# Tuning a minibinder against a Bacteroidota acylphosphatase

The target was an acylphosphatase from Bacteroidota: MVKHYDITLYYESQIEGFRFSIMAKALQLNITGYVRRQLSDCVFIEAEGEEKELEEFIAWCKKGPLGTQITNVDFTEGEVKGFQTFEIQHR

The starting design was a 68-residue helical minibinder: SLAEELERILKRFDSMSPEELARIIERLMEEASEKYKPKLKYIADALEYEGDKKEAKAAIKIFIGLLQ

Co-folded model of the target and the binder:
């Protein structure tokens, strides 16, 4: 059953390829949605997929993509929107 | 293969301008499967509109790993 999470990743400093690595991991786990920069210290993700893959994705985010120092992860379950792929939004 | 093309780009990456690199990525994008075009577009846009070779290089390395 597909579930939806809104996720905000907070970090101390973003390194090159950070959002691209998030997309790559999402695709590996068959997660659809997007990632975008929200503020200078965080990115916002809407992620849809099977519960166990979403749990793995969130755990991976907490560990720090590319070794980034993650200071906080907020996530909340939401209604499924039916994303067809996973994208990086440029704004 | 796309992975082999991207590896060839990495070998000469530092010696090429963002503009030259963007053209090469755009040509790869024209021939690539539809599922890869958004990833290639991200890389090309980073090069063309931002001149950001560091971001593009990181994305190419990650993309090669995705293709294997």
């Amino acid at each position: 059953m597909v579930k939806h999470y809104d996720i905000t990743l907070y970090y101390e400093s973003q390194i090159e390829g950070f959002r691209f690595s998030i997309m790559a991991k999402a695709l590996q786990l068959n997660i659809t949605g997007y990632v975008r920069r929200q503020l200078s210290d965080c990115v916002f993700i809407e992620a849809e997929g099977e519960e166990k893959e979403l749990e793995e994705f969130i755990a991976w985010c907490k560990k720090g993509p590319l070794g980034t120092q993650i200071t906080n992860v907020d996530f909340t379950e939401g209604e499924v929107k039916g994303f067809q792929t996973f994208e990086i939004q440029h704004r | 293969s796309l992975a082999e093309e991207l590896e060839r780009i990495l070998k000469r990456f530092d010696s090429m301008s963002p503009e030259e690199l963007a053209r090469i990525i755009e040509r790869l994008m024209e021939e690539a499967s539809e599922k890869y075009k958004p990833k290639l577009k991200y890389i090309a846009d980073a090069l063309e509109y931002e001149g950001d070779k560091k971001e593009a290089k990181a994305a190419i390395k990650i993309f090669i790993g995705l293709l294997q």

The site centred on a target helix carrying Phe20 and Met23, bordered by loop residues Glu16, Gly17 and Leu66 and by a strand carrying Ile88. The binder approached with helices 3 and 4, gathering its Lys39, Tyr42, Ala59, Ile62 and Phe63 around target Phe20.

However plausible, all structures and binding effects here were computed rather than measured. Each variant was built on and compared with the best design so far, called the reference.

## 1. L66R

The predicted verdict on L66R in the binder was much worse binding. Binder Leu66, on helix 4, had only grazed target Ala24, yet with arginine no reliable bound arrangement emerged. A long, charged side chain may have been hard to accommodate beside that small nonpolar residue.

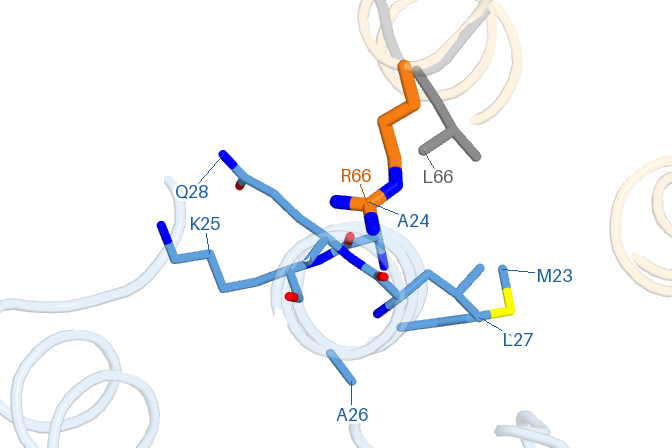
L66R laid onto the earlier design's pose, with the old side chain gray, the new one orange and target residues Met23 to Gln28 blue. Each close-up shows one of several predicted models, with close polar atoms joined by dashes; the text goes by what most predictions agree on, which may be fewer bonds.

## 2. K54S and F63Y

K54S with F63Y was a predicted loss for binding. Binder Lys54 had rested against target Glu16, and binder Phe63 against target Phe20, but the variant could not be placed with confidence. Either shortening the lysine or bringing a hydroxyl to a nonpolar contact could have been responsible.

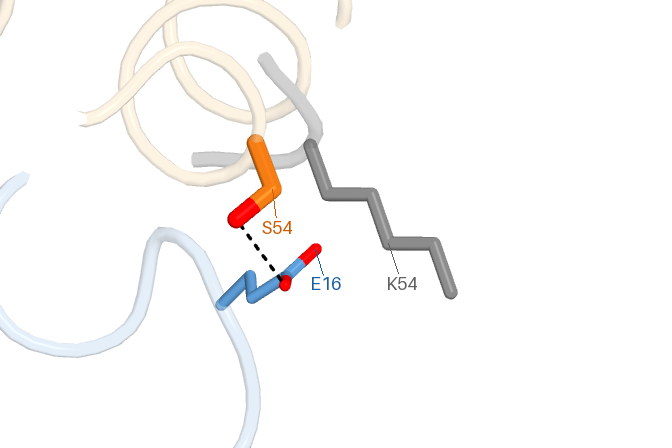
The K54S swap beside target Glu16.

## 3. M29K and F63L

The bottom line on M29K with F63L was improved predicted binding. Binder position 29, on helix 2, had no lasting target contact before or after, while Leu63 kept the contact with target Phe20. Binder Leu66 settled against target Ala24, and binder Tyr42 lost target His90. Leucine may have let the helix sit more comfortably, but neither swap was tested alone. Both were carried forward.

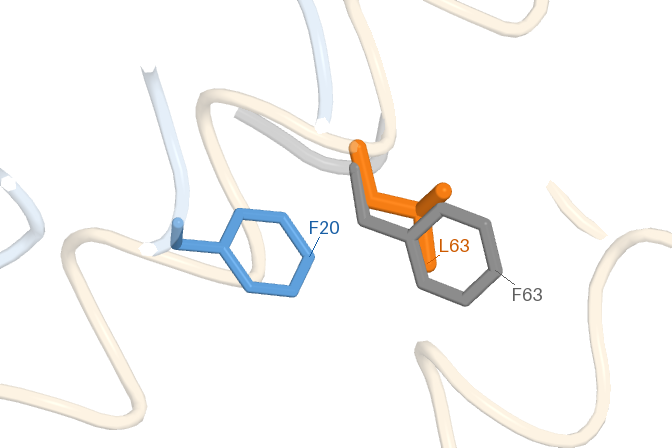
The F63L swap beside target Phe20.

## 4. K39L

All told, the K39L variant was predicted to bind more strongly. On binder helix 3, Lys39 had touched target Phe20 and Met23; leucine kept these and also reached Ala24 and Leu27, although binder Leu66 lost its contact with Ala24. This face of the target helix is nonpolar, so it probably suited leucine better than a charged side chain. The variant became the reference.

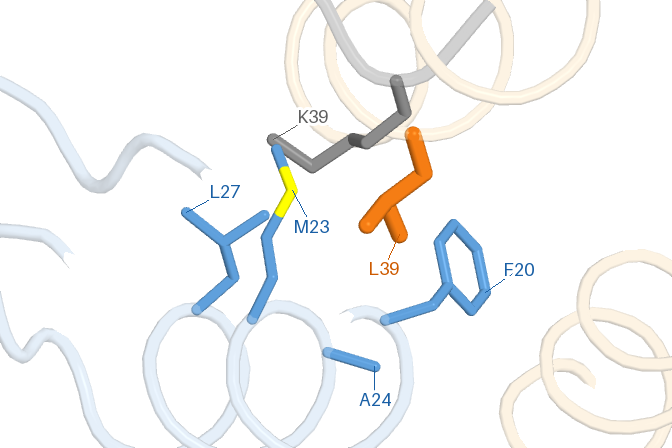
K39L with target Phe20, Met23, Ala24 and Leu27.

## 5. I62F and L63V

Against the target, the variant with I62F and L63V was predicted to perform far worse than the reference. Binder Ile62 had nestled among target Gly17, Phe20, Ser21 and Leu66, with binder Leu63 also meeting Phe20. No convincing complex formed afterwards. Crowding at 62 and lost reach at 63 were both possible causes.

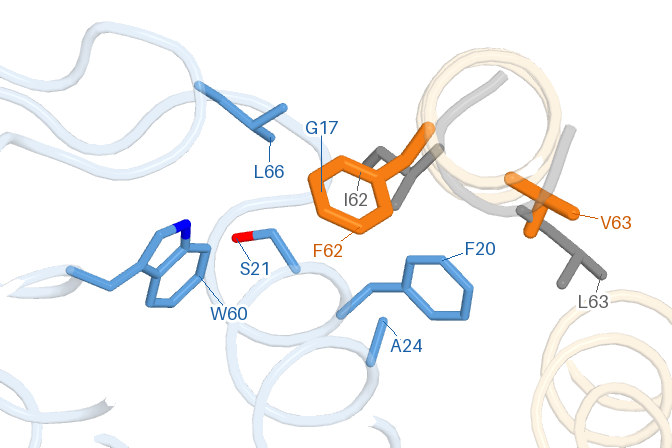
I62F and L63V near target Gly17, Phe20, Ser21 and Leu66.

## 6. K54R

The computed verdict on K54R was essentially steady binding. Arginine on binder helix 4 kept the contact with target Glu16 and added a salt bridge to it. Water competes for surface charges, which may explain why the bridge brought no clear benefit. The reference kept Lys54.

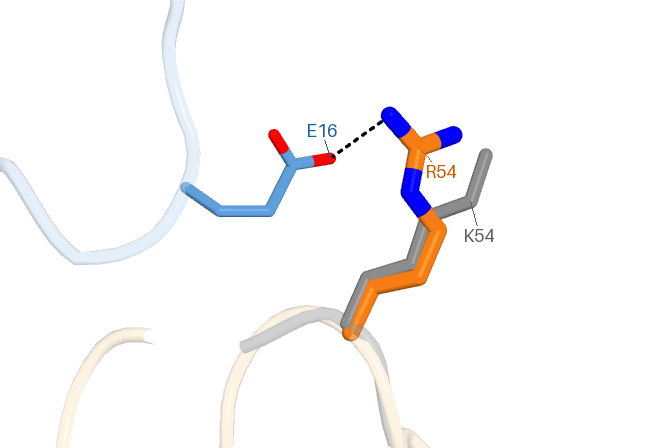
The K54R swap beside target Glu16.

## 7. I62R

I62R was a large loss for predicted binding. Where binder Ile62 had fitted against target Gly17, Phe20, Ser21 and Leu66, arginine left the binder without a dependable placement. That mostly nonpolar niche probably suited neither its length nor its charge.

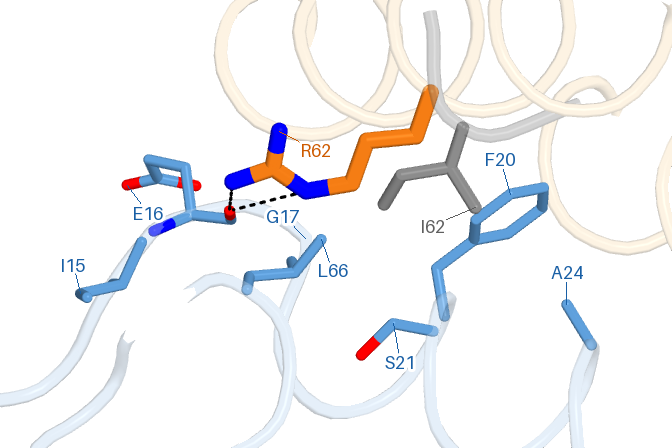
I62R among target residues including Glu16, Gly17, Phe20, Ser21 and Leu66.

## 8. A59W and I62H

For A59W with I62H, the bottom line was far poorer predicted binding. Binder Trp59 still met target Phe20, and His62 retained target Phe20 and Leu66 but not Gly17 or Ser21. Binder Glu55 traded its hydrogen bond to the target Gly17 backbone for contact with Glu16, binder Leu63 left Phe20, and binder Pro38 reached target Leu27. Together the swaps seemed to have shifted helix 4.

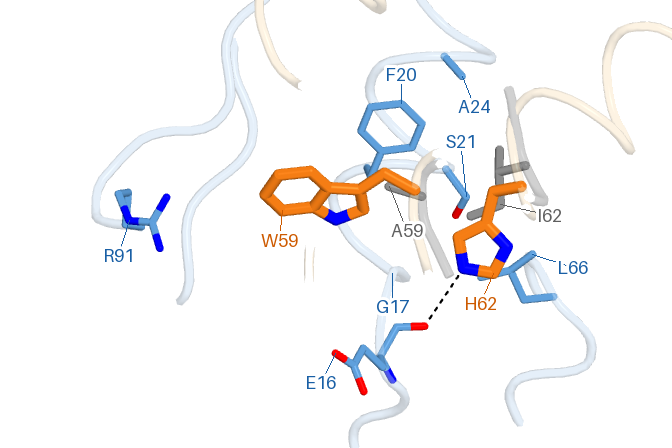
A59W and I62H near target Glu16, Gly17, Phe20, Ser21 and Leu66.

## 9. I62Y

Overall, the I62Y variant was expected to bind more weakly. Tyrosine kept target Phe20, Ser21 and Leu66 but exchanged Gly17 for Ala24, while binder Pro38 gained target Leu27. The flat ring apparently fitted this niche less well than isoleucine, despite the new contacts.

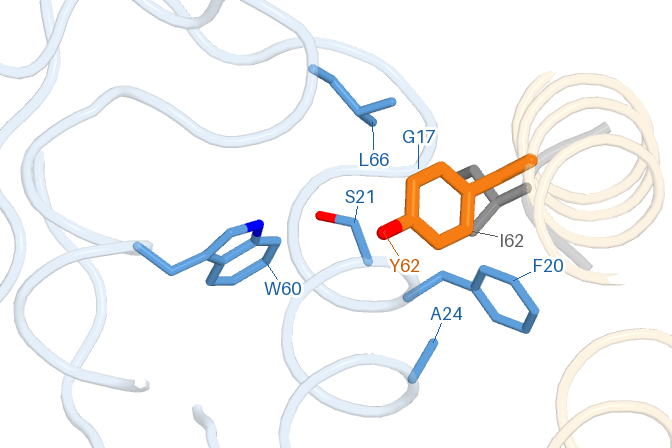
I62Y with target Gly17, Phe20, Ser21, Ala24 and Leu66.

## 10. A59P

The A59P variant fared worse than the reference in modelled binding. Proline still touched target Phe20, but binder Lys54 lost target Glu16, Glu55 lost its hydrogen bond to target Gly17, and Leu63 lost Phe20. Proline lacks the backbone NH that a helix uses for hydrogen bonding, so it may have distorted helix 4.

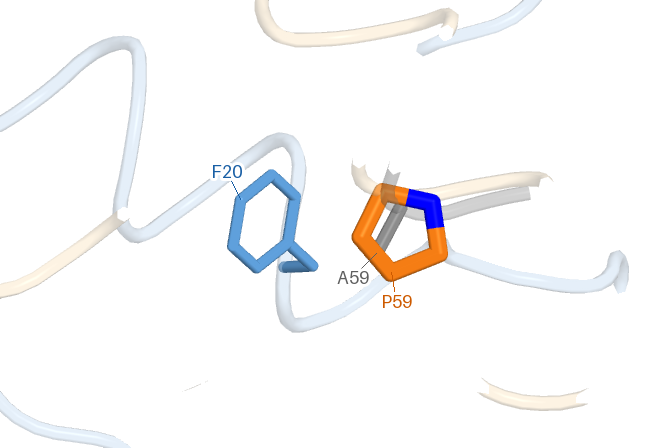
The A59P swap beside target Phe20.

## 11. I43Y

For I43Y, the predicted verdict was sharply worsened binding. Binder Ile43, on helix 3, had leaned on target Phe20, and with tyrosine no trustworthy complex emerged. There was probably too little room for another ring beside the already surrounded Phe20.

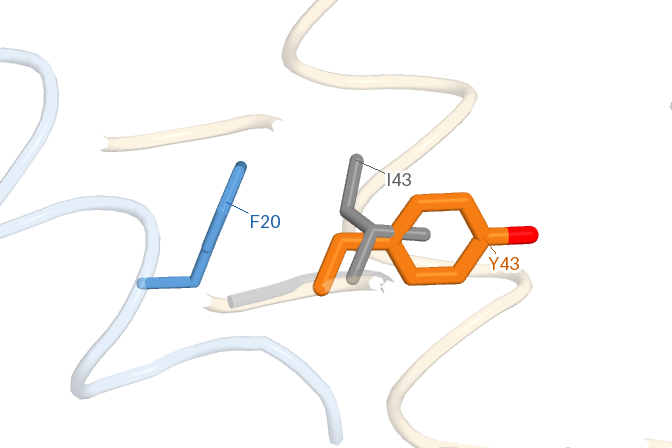
The I43Y swap beside target Phe20.

## 12. Y42M

Y42M was a loss for computed binding. On binder helix 3, methionine kept tyrosine's contacts with target Phe20 and Ile88 and added Met23, so the contacts alone did not explain the result. A rigid ring may have filled the space between the target's helix and strand better than a flexible chain.

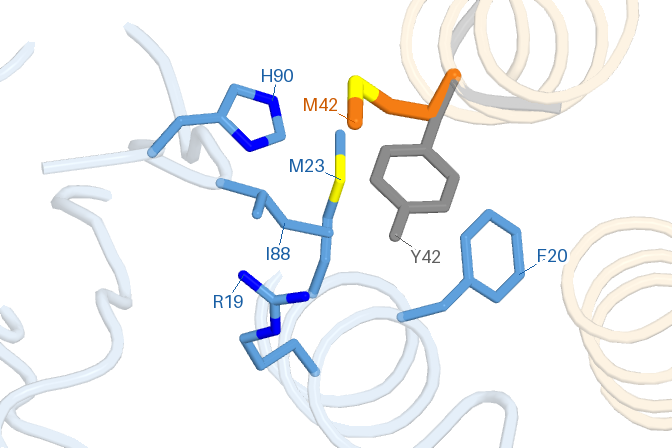
Y42M with target Arg19, Phe20, Met23, Ile88 and His90.

## 13. E55I and A59M

The upshot of E55I with A59M was much poorer predicted binding. Binder position 55 gave up its hydrogen bond to target Gly17 for packing and a backbone hydrogen bond with Glu16. Binder Met59 stayed on target Phe20 but Leu63 came away, while binder Pro38 and Leu66 picked up target Leu27 and Ala24, respectively. The resemblance to variant 8 suggested crowding at 59, though the loss of glutamate could equally have mattered.

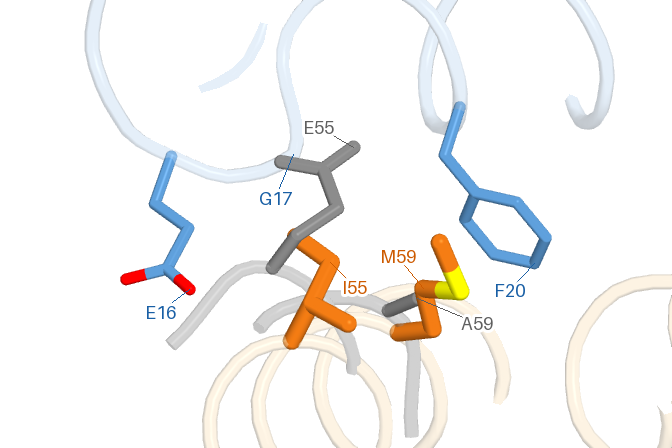
E55I and A59M with target Glu16, Gly17 and Phe20.

## 14. I62L

All told, the I62L variant was predicted to bind far more weakly. Leucine kept target Gly17, Phe20 and Leu66 and lost only Ser21, a small change for so large an effect. Since leucine and isoleucine are nonpolar isomers, the position of the branch probably mattered here.

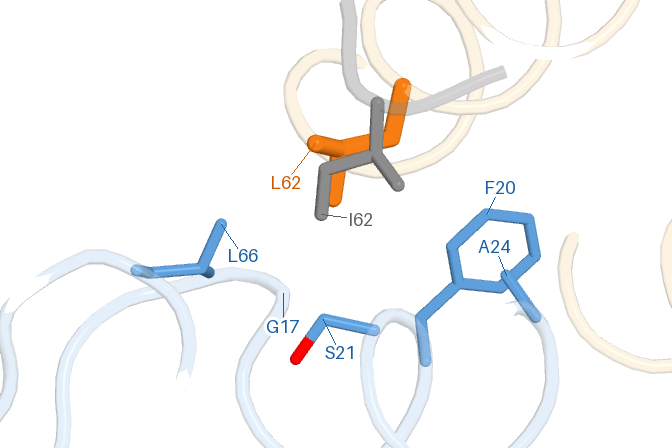
I62L with target Gly17, Phe20, Ser21, Ala24 and Leu66.

## 15. P38N

Against the target, the P38N variant was predicted to outperform the reference. Binder Pro38 had merely brushed target Met23, whereas asparagine hydrogen-bonded to Glu87 on the target strand. Binder Lys35 and Tyr36 also closed onto target Leu27, although binder Leu39 lost target Ala24. Both the new bond and a helix 3 freed of proline could have helped. The swap was carried forward.

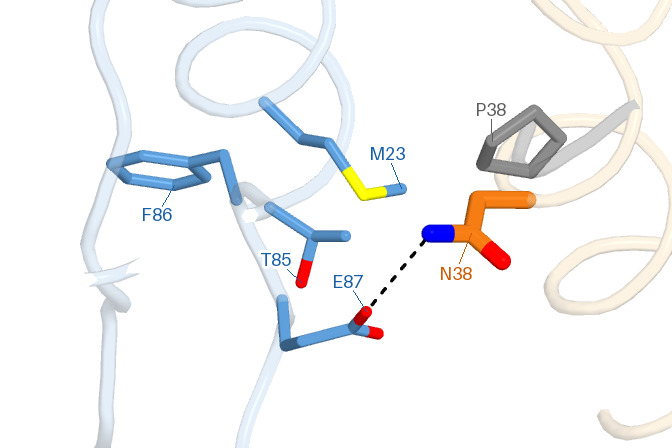
P38N with target Met23, Thr85, Phe86 and Glu87.

## 16. A59W

The verdict on A59W alone was far worse predicted binding. Binder Ala59 had sat directly against target Phe20, and tryptophan left no credible bound arrangement. This supported the inference from variants 8 and 13 that the position had room only for something small.

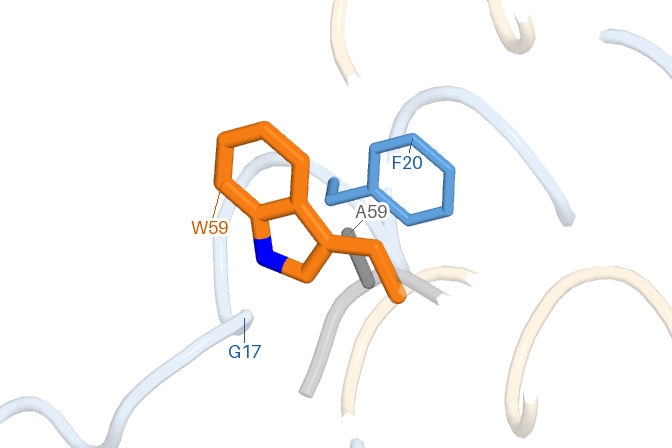
A59W beside target Gly17 and Phe20.

## 17. L39Q

L39Q was a heavy loss for predicted binding. Glutamine kept target Phe20 but let go of Met23 and Leu27, and binder Asn38 lost its hydrogen bond to target Glu87. Like the original lysine, a polar-tipped side chain seemed a poor match for this nonpolar patch.

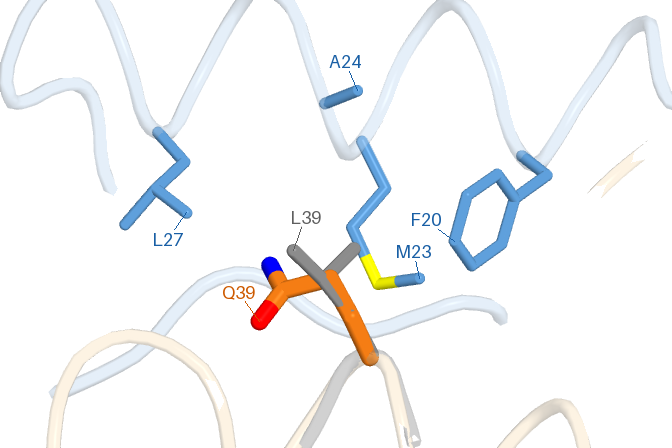
L39Q with target Phe20, Met23, Ala24 and Leu27.

## The resulting design and the target's preferences

The best design was variant 15, which carried M29K, P38N, K39L and F63L and was predicted to bind far better than the start, with a confidently modelled interface.

Its sequence was: SLAEELERILKRFDSMSPEELARIIERLKEEASEKYKNLLKYIADALEYEGDKKEAKAAIKILIGLLQ

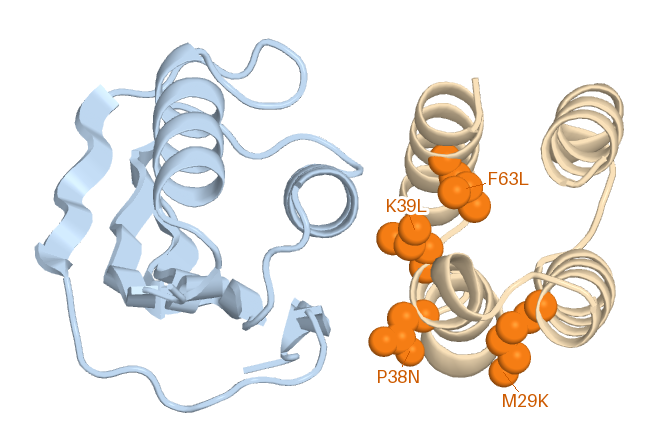
The final complex, with the target pale blue, the binder pale orange and side chains that differ from the start as orange spheres.

The predictions favored a close-fitting, largely nonpolar collar around target Phe20, built from binder Leu39, Tyr42, Ile43, Ala59, Ile62 and Leu63. They preferred leucine at 39, reaching target Met23 and Leu27, tyrosine at 42, a small alanine at 59, and isoleucine at both 43 and 62. Leucine at 63 was supported only as part of a pair. At the rim they favored binder Asn38 bonding to target Glu87, and the best design retained the bond from Glu55 to the target Gly17 backbone. Lysine or arginine served equally at 54.

They disfavored polar side chains at binder position 39, bulk at 43 or 59, proline at 59, arginine at 66 and every replacement tried at 62, even leucine. Around target Phe20, the predictions rewarded a matching shape more consistently than added size or extra contacts.